# Mutations in a minibinder against Dps

The target was the bacterial DNA-binding protein Dps.

Target sequence: MSDAVTQSLRQVVADTYALIGQTHVCHWNVRGPSFFSLHTAFEEQYTELFLAVDEIAERIRAKGALAPGGLSNLAKMAGIDEIAEDASAKDMVAHLVKSNEKLLDDLKVARDKAGEAGDSESEDIMIARIQVHEKTVWMLKSYLE

Starting minibinder: GREERMARYRRAGRIFFRMALIGTEAEIRAAFNDLKAAAQALPPSDVQPDDLEWLQAIARSHLGLTDEEADLWN

Folding the sequences together gives this model.
């Protein structure tokens, strides 16, 4: 493991992968009168996250480091809690708000470390991710209102 | 037929959710206009109220629309 920027990007990869899994299981299990909208929105979210995690992992590789992997290892690294399989739609949305907010914290750490190091390319990726996750939280919170 | 119109509506909804995540305001607005057009090809009874409420709430918040402007059947 090389430097503080790389370590923070590796943390973001682990969190993003965990969020993919949590959003994906919500897509599978959601029930109730909001089924079609939530089922659809969750699919768009985890699909976008999957493309994003690939971009971040490839940035780690471009910096000369290895991306983190392994299902058990990624789960241990991640700060994302796991949803109960039988959670209600409202509880799923609330859980995903919290999960996105946790990832936002780690994204902001990575942005700041990249900026401090003069790593503009990593910083730019983190800024773009922050914007997507802020919109995701905003969209999910509007469901809860 | 009706099955085709419902499929078009659901596809437009999918695109709208995607643009709300990553799109520019222009892209979000274009996706919302397509969603309105697709919804207007259906009787309002074919759309779940909770789905409708959330889609319109996203449009109001992300595009700064009034309740009237966000109404899919307006």
């Amino acid at each position: 493991m090389s430097d503080a920027v790389t370590q923070s990007l590796r943390q973001v990869v682990a969190d993003t992968y965990a969020l993919i899994g949590q959003t994906h299981v919500c897509h599978w299990n959601v029930r109730g009168p909001s089924f079609f909208s939530l089922h659809t929105a969750f699919e768009e979210q985890y699909t976008e996250l999957f493309l994003a995690v690939d971009e971040i992992a490839e940035r780690i590789r471009a910096k000369g480091a290895l991306a983190p992997g392994g299902l058990s290892n990624l789960a241990k690294m991640a700060g994302i809690d796991e949803i109960a399989e039988d959670a209600s739609a409202k509880d799923m949305v609330a859980h995903l708000v919290k999960s996105n907010e946790k990832l936002l914290d780690d994204l902001k750490v990575a942005r700041d470390k990249a900026g401090e190091a003069g790593d503009s390319e990593s910083e730019d990726i983190m800024i773009a991710r922050i914007q997507v996750h802020e919109k995701t939280v905003w969209m999910l919170k509007s469901y809860l209102e | 037929g009706r099955e085709e119109r419902m499929a078009r509506y659901r596809r437009a909804g999918r695109i709208f959710f995607r643009m709300a995540l990553i799109g520019t305001e222009a892209e979000i607005r274009a996706a919302f206009n397509d969603l309105k057009a697709a919804a207007q090809a259906l009787p309002p009874s074919d759309v779940q109220p909770d789905d409708l409420e959330w889609l319109q709430a996203i449009a109001r918040s992300h595009l700064g629309l009034t309740d009237e402007e966000a109404d899919l059947w307006n």

Every structure and binding effect described here was predicted by computer, not measured.

Round 1. Relative to the starting design, A20Y seemed to leave predicted complex formation unaffected. Alanine, in the binder's first helix, had only grazed target K135 and M139. Tyrosine rested against both and hydrogen-bonded to K135, but binder L21 lost target T136 and M139, perhaps cancelling the gain. The starting design remained the incumbent.

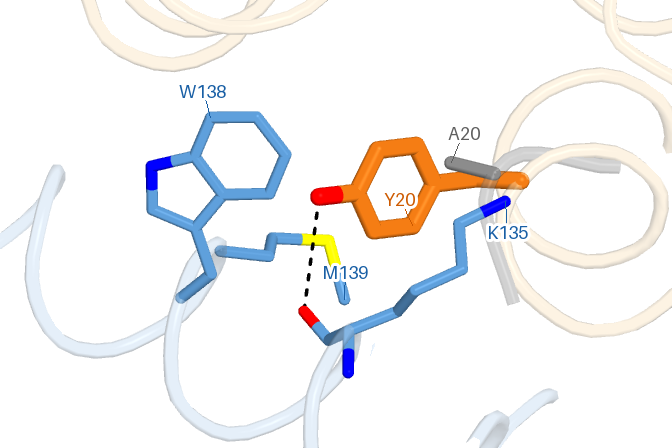
A20Y beside target K135, W138 and M139, with the old side chain gray, the new one orange and target residues blue. These views use one predicted model apiece and draw its polar contacts as dashes; the text counts only contacts that most of the models share.

Round 2. For the F17L variant, the predicted affinity improved. In helix 1, leucine kept phenylalanine's contacts with target S37, T40 and A41 and exchanged E44 for M139, while binder R14 gained a salt bridge to target E43. The smaller hydrophobic side chain may have fitted the target helix better. This variant became the incumbent.

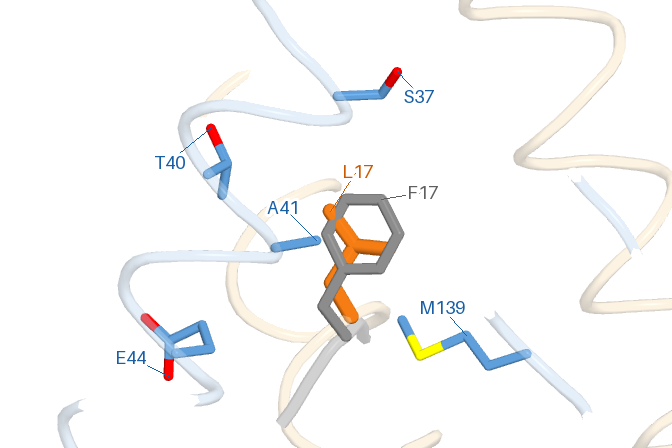
F17L with target S37, T40, A41, E44 and M139.

Round 3. D51E, in helix 3, was computed to be a probable impairment. Aspartate had hydrogen-bonded to both backbone and side chain of target S37; glutamate kept only the backbone bond, and binder D50 lost target P33 and S34. The extra length apparently disturbed a close polar fit, and D51 stayed.

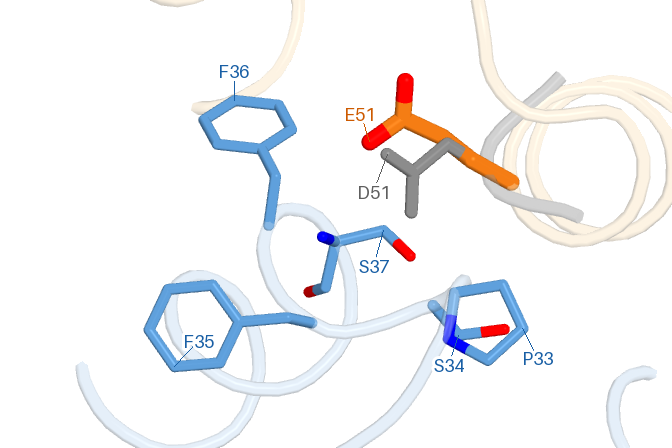
D51E with target residues P33 through S37.

Round 4. Relative to the incumbent, R18L seemed to strongly disfavor complex formation in the prediction. Leucine still touched target E44 from helix 1 but could not replace arginine's salt bridge, suggesting that the charge pairing mattered. R18 was retained.

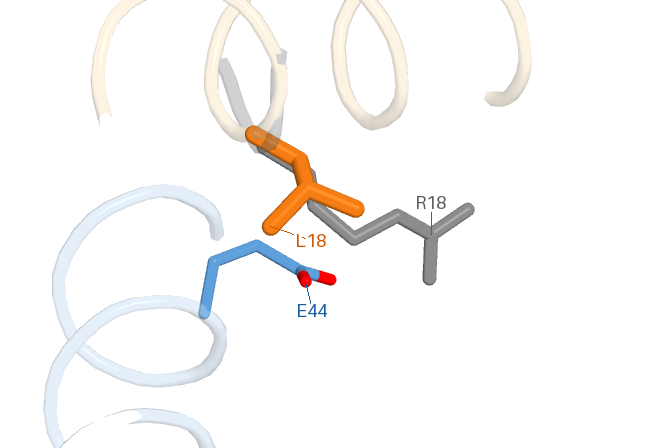
R18L with target E44.

Round 5. For the L21I variant, the modelled affinity improved. Leucine, late in helix 1, had lain against target E44 and Q45. Isoleucine left E44, kept Q45 and added target E48, T136 and M139, while binder I22 reached target V132. Branching nearer the backbone probably suited this space between target helices. The mutation was carried forward.

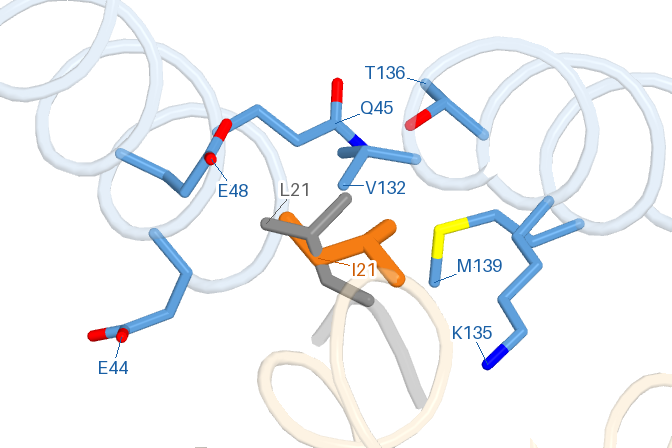
L21I with target E44, Q45, E48, V132, T136 and M139.

Round 6. R14A, G23Y and H62Y together were predicted to be a probable large impairment. The variant could not be placed reliably on the target, so its contacts were unknown. Previously, binder R14 had formed salt bridges with target E43 and E44, the backbone of loop residue G23 had hydrogen-bonded to target K135, and binder H62 had met target W138 and M139. Disturbing any of these could have been responsible, and the incumbent stood.

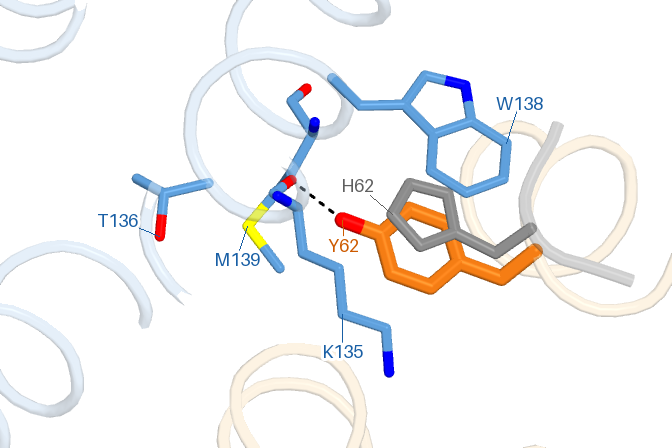
H62Y with target K135, T136, W138 and M139.

Round 7. Compared with the incumbent, I58L appeared to disfavor modelled complex formation. Both isomers contacted target M139 from helix 3, but binder W54 lost touch with target L140. Isoleucine may have helped position that neighbor, and it was kept.

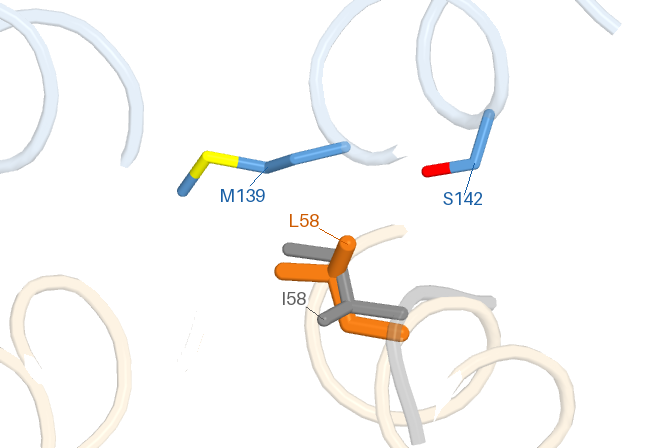
I58L with target M139 and S142.

Round 8. For the L17V variant, the predicted affinity declined sharply. Valine kept target T40 and A41 and touched M139, which leucine by then did not, but it lost S37; binder W54 also lost target L140. With phenylalanine and valine both behind leucine, this position seemed to prefer intermediate size. L17 stayed.

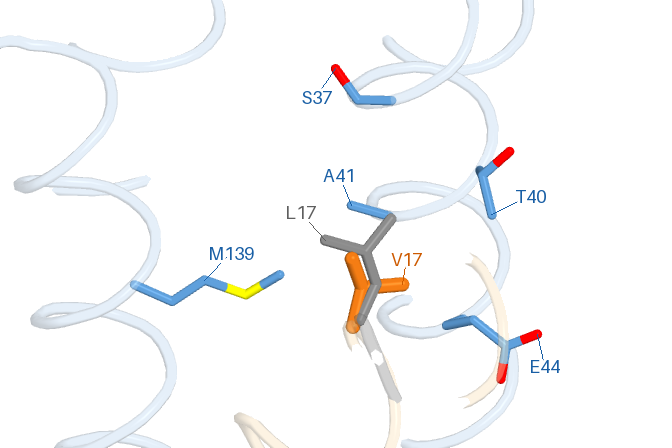
L17V with target S37, T40, A41, E44 and M139.

Round 9. L55F was computed to be a probable improvement. Leucine at this helix 3 position had made no lasting target contact, whereas phenylalanine settled against target F36 and S37. The larger ring plausibly covered more surface, outweighing the lost contact between binder D51 and target S34. F55 joined the incumbent.

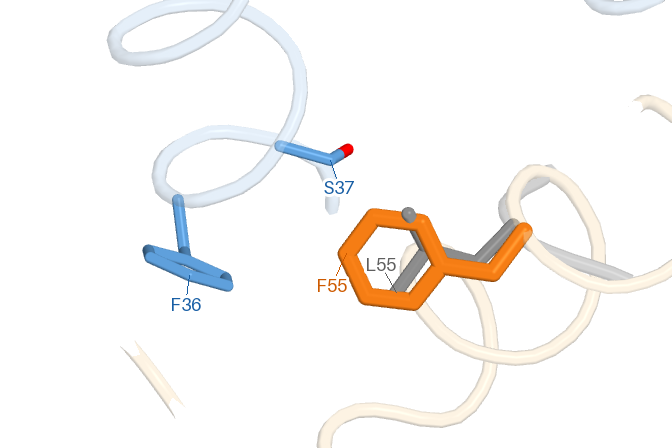
L55F with target F36 and S37.

Round 10. Relative to the incumbent, A39V, Q48E and W54F together seemed to favor predicted complex formation. Binder position 39, in helix 2, made no stable target contact, and loop position 48 only brushed target P33. In helix 3, phenylalanine kept target S37, L38, M139 and Y143, giving up tryptophan's contacts with A41 and L140 and its hydrogen bonds to S142 and the M139 backbone. Binder S61 now hydrogen-bonded to target S142, and binder L17 regained target M139. All three mutations were carried forward, though none could be credited alone.

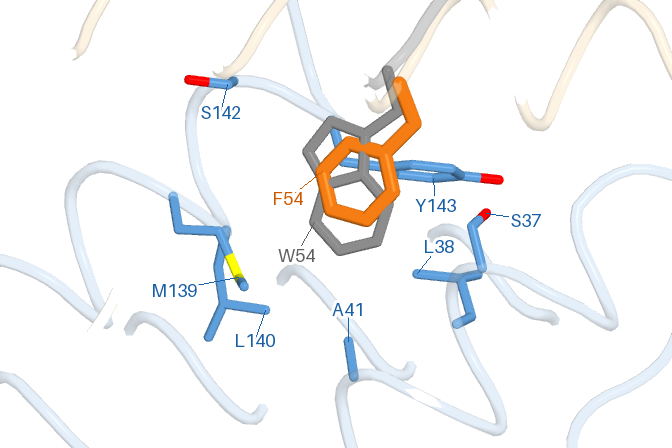
W54F with target S37, L38, M139, S142 and Y143.

Round 11. For the variant with S61E, H62F and W73F, the expected affinity held steady. In helix 3, glutamate traded serine's hydrogen bond to target S142 for one to W138 but sat near the like charge of target E145. Binder F62 added target K135 to histidine's contacts, while loop position 73 remained unengaged. Gains and repulsion may have balanced, and the incumbent stood.

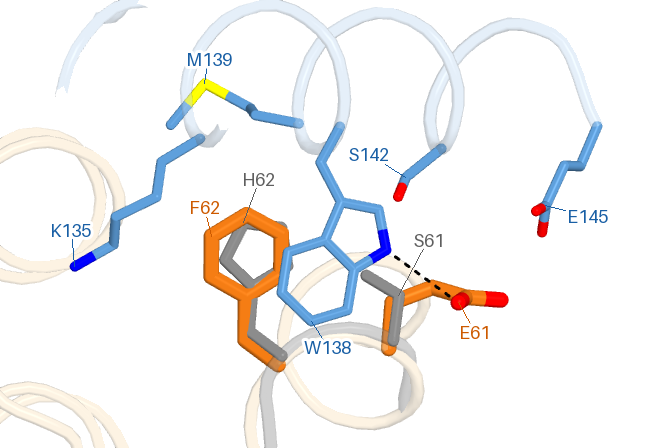
H62F and S61E with target K135, W138, M139, S142 and E145.

Round 12. The binder mutations E48K, S61V and H62F were a probable wash in the prediction. Despite its reversed charge, the loop residue still only skimmed target P33. Valine kept target W138 without the hydrogen bond to S142, a loss possibly offset by phenylalanine reaching target K135. None was kept.

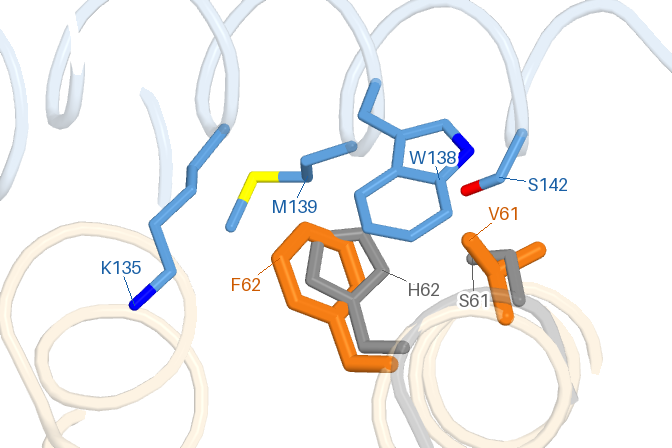
H62F and S61V with target K135, W138, M139 and S142.

Round 13. Against the incumbent, A20R, D50N and A57Q seemed to strongly disfavor computed complex formation. No dependable bound arrangement emerged. Binder A20 had sat at the edge of target K135 and M139, D50 against target P33, and A57 against target S142. Larger replacements for the alanines might have crowded the interface, but the cause was unresolved. All three were dropped.

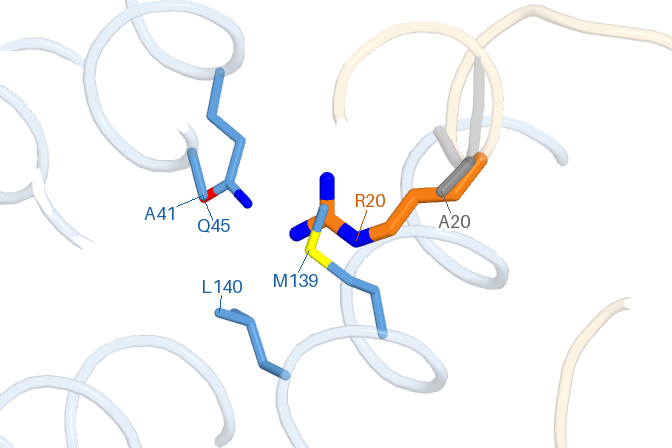
A20R laid onto the earlier design's pose, with target A41, Q45, M139 and L140.

Round 14. For D51E on the current incumbent, the predicted affinity declined. Glutamate hydrogen-bonded to the backbones of target F36 and S37 but, as in round 3, lost the bond to the S37 side chain. That repetition suggested aspartate's shorter reach suited the serine, and D51 remained.

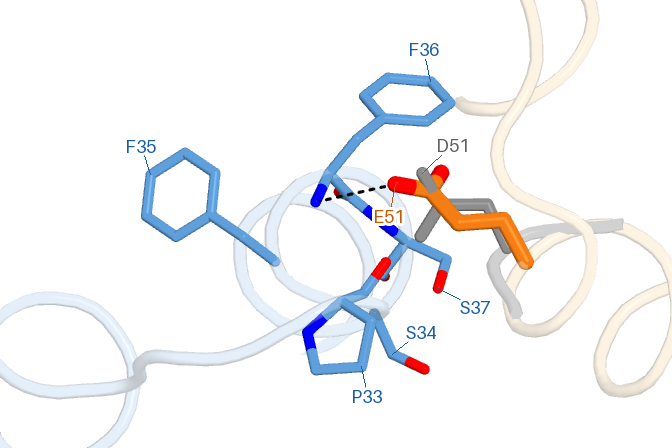
D51E beside target P33, S34, F35, F36 and S37.

Round 15. H62L was modelled as a probable wash. Leucine covered target W138 and M139 as histidine had, although binder S61 lost its hydrogen bond to target S142 and binder L17 lost target M139. A ring therefore seemed dispensable here, but the incumbent was unchanged.

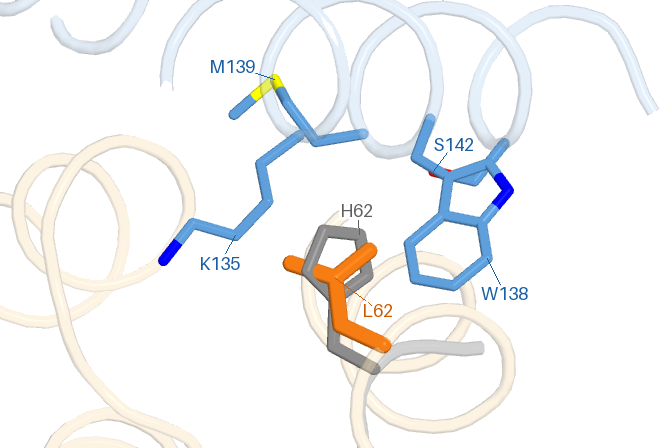
H62L with target K135, W138, M139 and S142.

Round 16. Relative to the incumbent, T24Y, D51M and F54W appeared to greatly disfavor predicted complex formation. Loop position 24 still scarcely met target K135. Tryptophan recovered its earlier contacts, while binder S61 lost its bond to target S142. Methionine kept only target F36, forfeiting aspartate's hydrogen bonds to S37. That loss was a plausible cause, though it was not isolated, and the set was discarded.

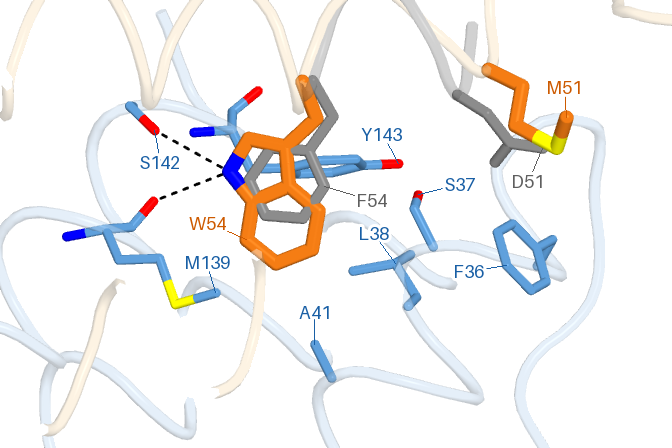
F54W and D51M with target F36, S37, L38, M139, S142 and Y143.

Round 17. G13F was computed to be a probable impairment. Glycine in helix 1 had hardly reached target F36. Phenylalanine lay against target F36 and T40, but binder Y9 and D51 both lost F36, and D51 also lost target S34. The ring seemingly displaced useful neighbors, so G13 stayed.

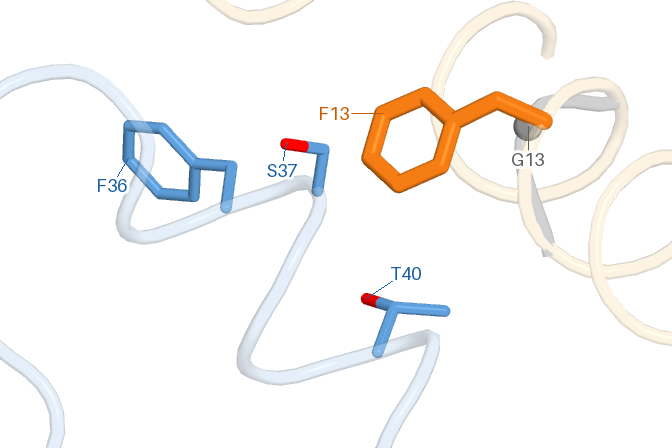
G13F with target F36, S37 and T40.

Round 18. For the F54V variant, the modelled affinity declined. Valine retained target S37 and Y143 but lost L38 and M139, while binder I21 and I22 lost target M139 and V132, respectively. It was probably too small for this hydrophobic patch, and F54 was kept.

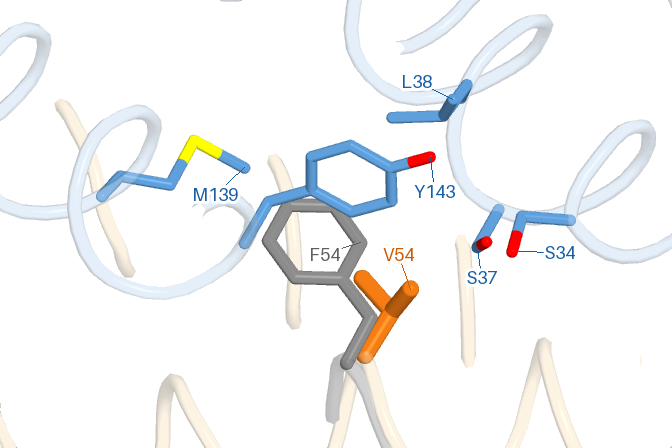
F54V with target S34, S37, L38, M139 and Y143.

The best design overall was the incumbent from round 10, carrying F17L, L21I, A39V, Q48E, W54F and L55F. It was predicted to bind far better than the start, with a confidently modelled interface.

Final sequence: GREERMARYRRAGRIFLRMAIIGTEAEIRAAFNDLKAAVQALPPSDVEPDDLEFFQAIARSHLGLTDEEADLWN

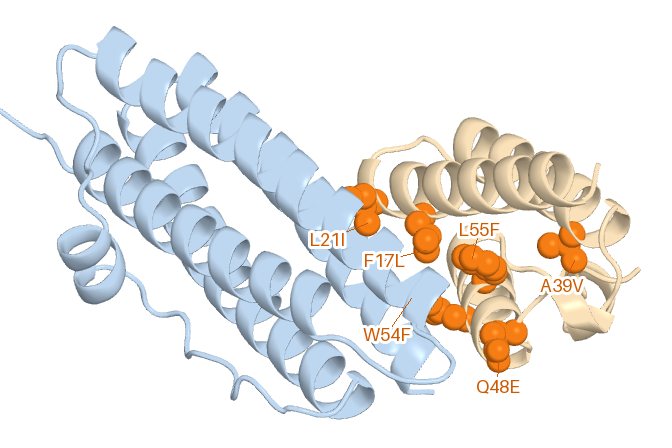
The final complex, with the target pale blue, the binder pale orange and side chains that differ from the start as orange spheres.

Against Dps, the predictions favored a closely fitted hydrophobic face on binder helices 1 and 3, supported by polar anchors. In helix 1, that meant leucine at 17 against target S37, T40 and A41, isoleucine at 21 reaching target T136 and M139, and arginine at 18 paired with target E44. Binder R14 also formed salt bridges, but was never changed alone. In helix 3, they favored aspartate at 51 for target S37, an aromatic ring at 54 for target L38, M139 and Y143, phenylalanine at 55 for target F36, and isoleucine at 58 for target M139. Binder positions 61 and 62, beside target W138, appeared more tolerant.

The predictions argued against removing the charge at binder position 18, lengthening the aspartate at 51, shrinking 17 or 54 to valine, or placing a bulky ring at 13, where new contacts came at the expense of existing ones.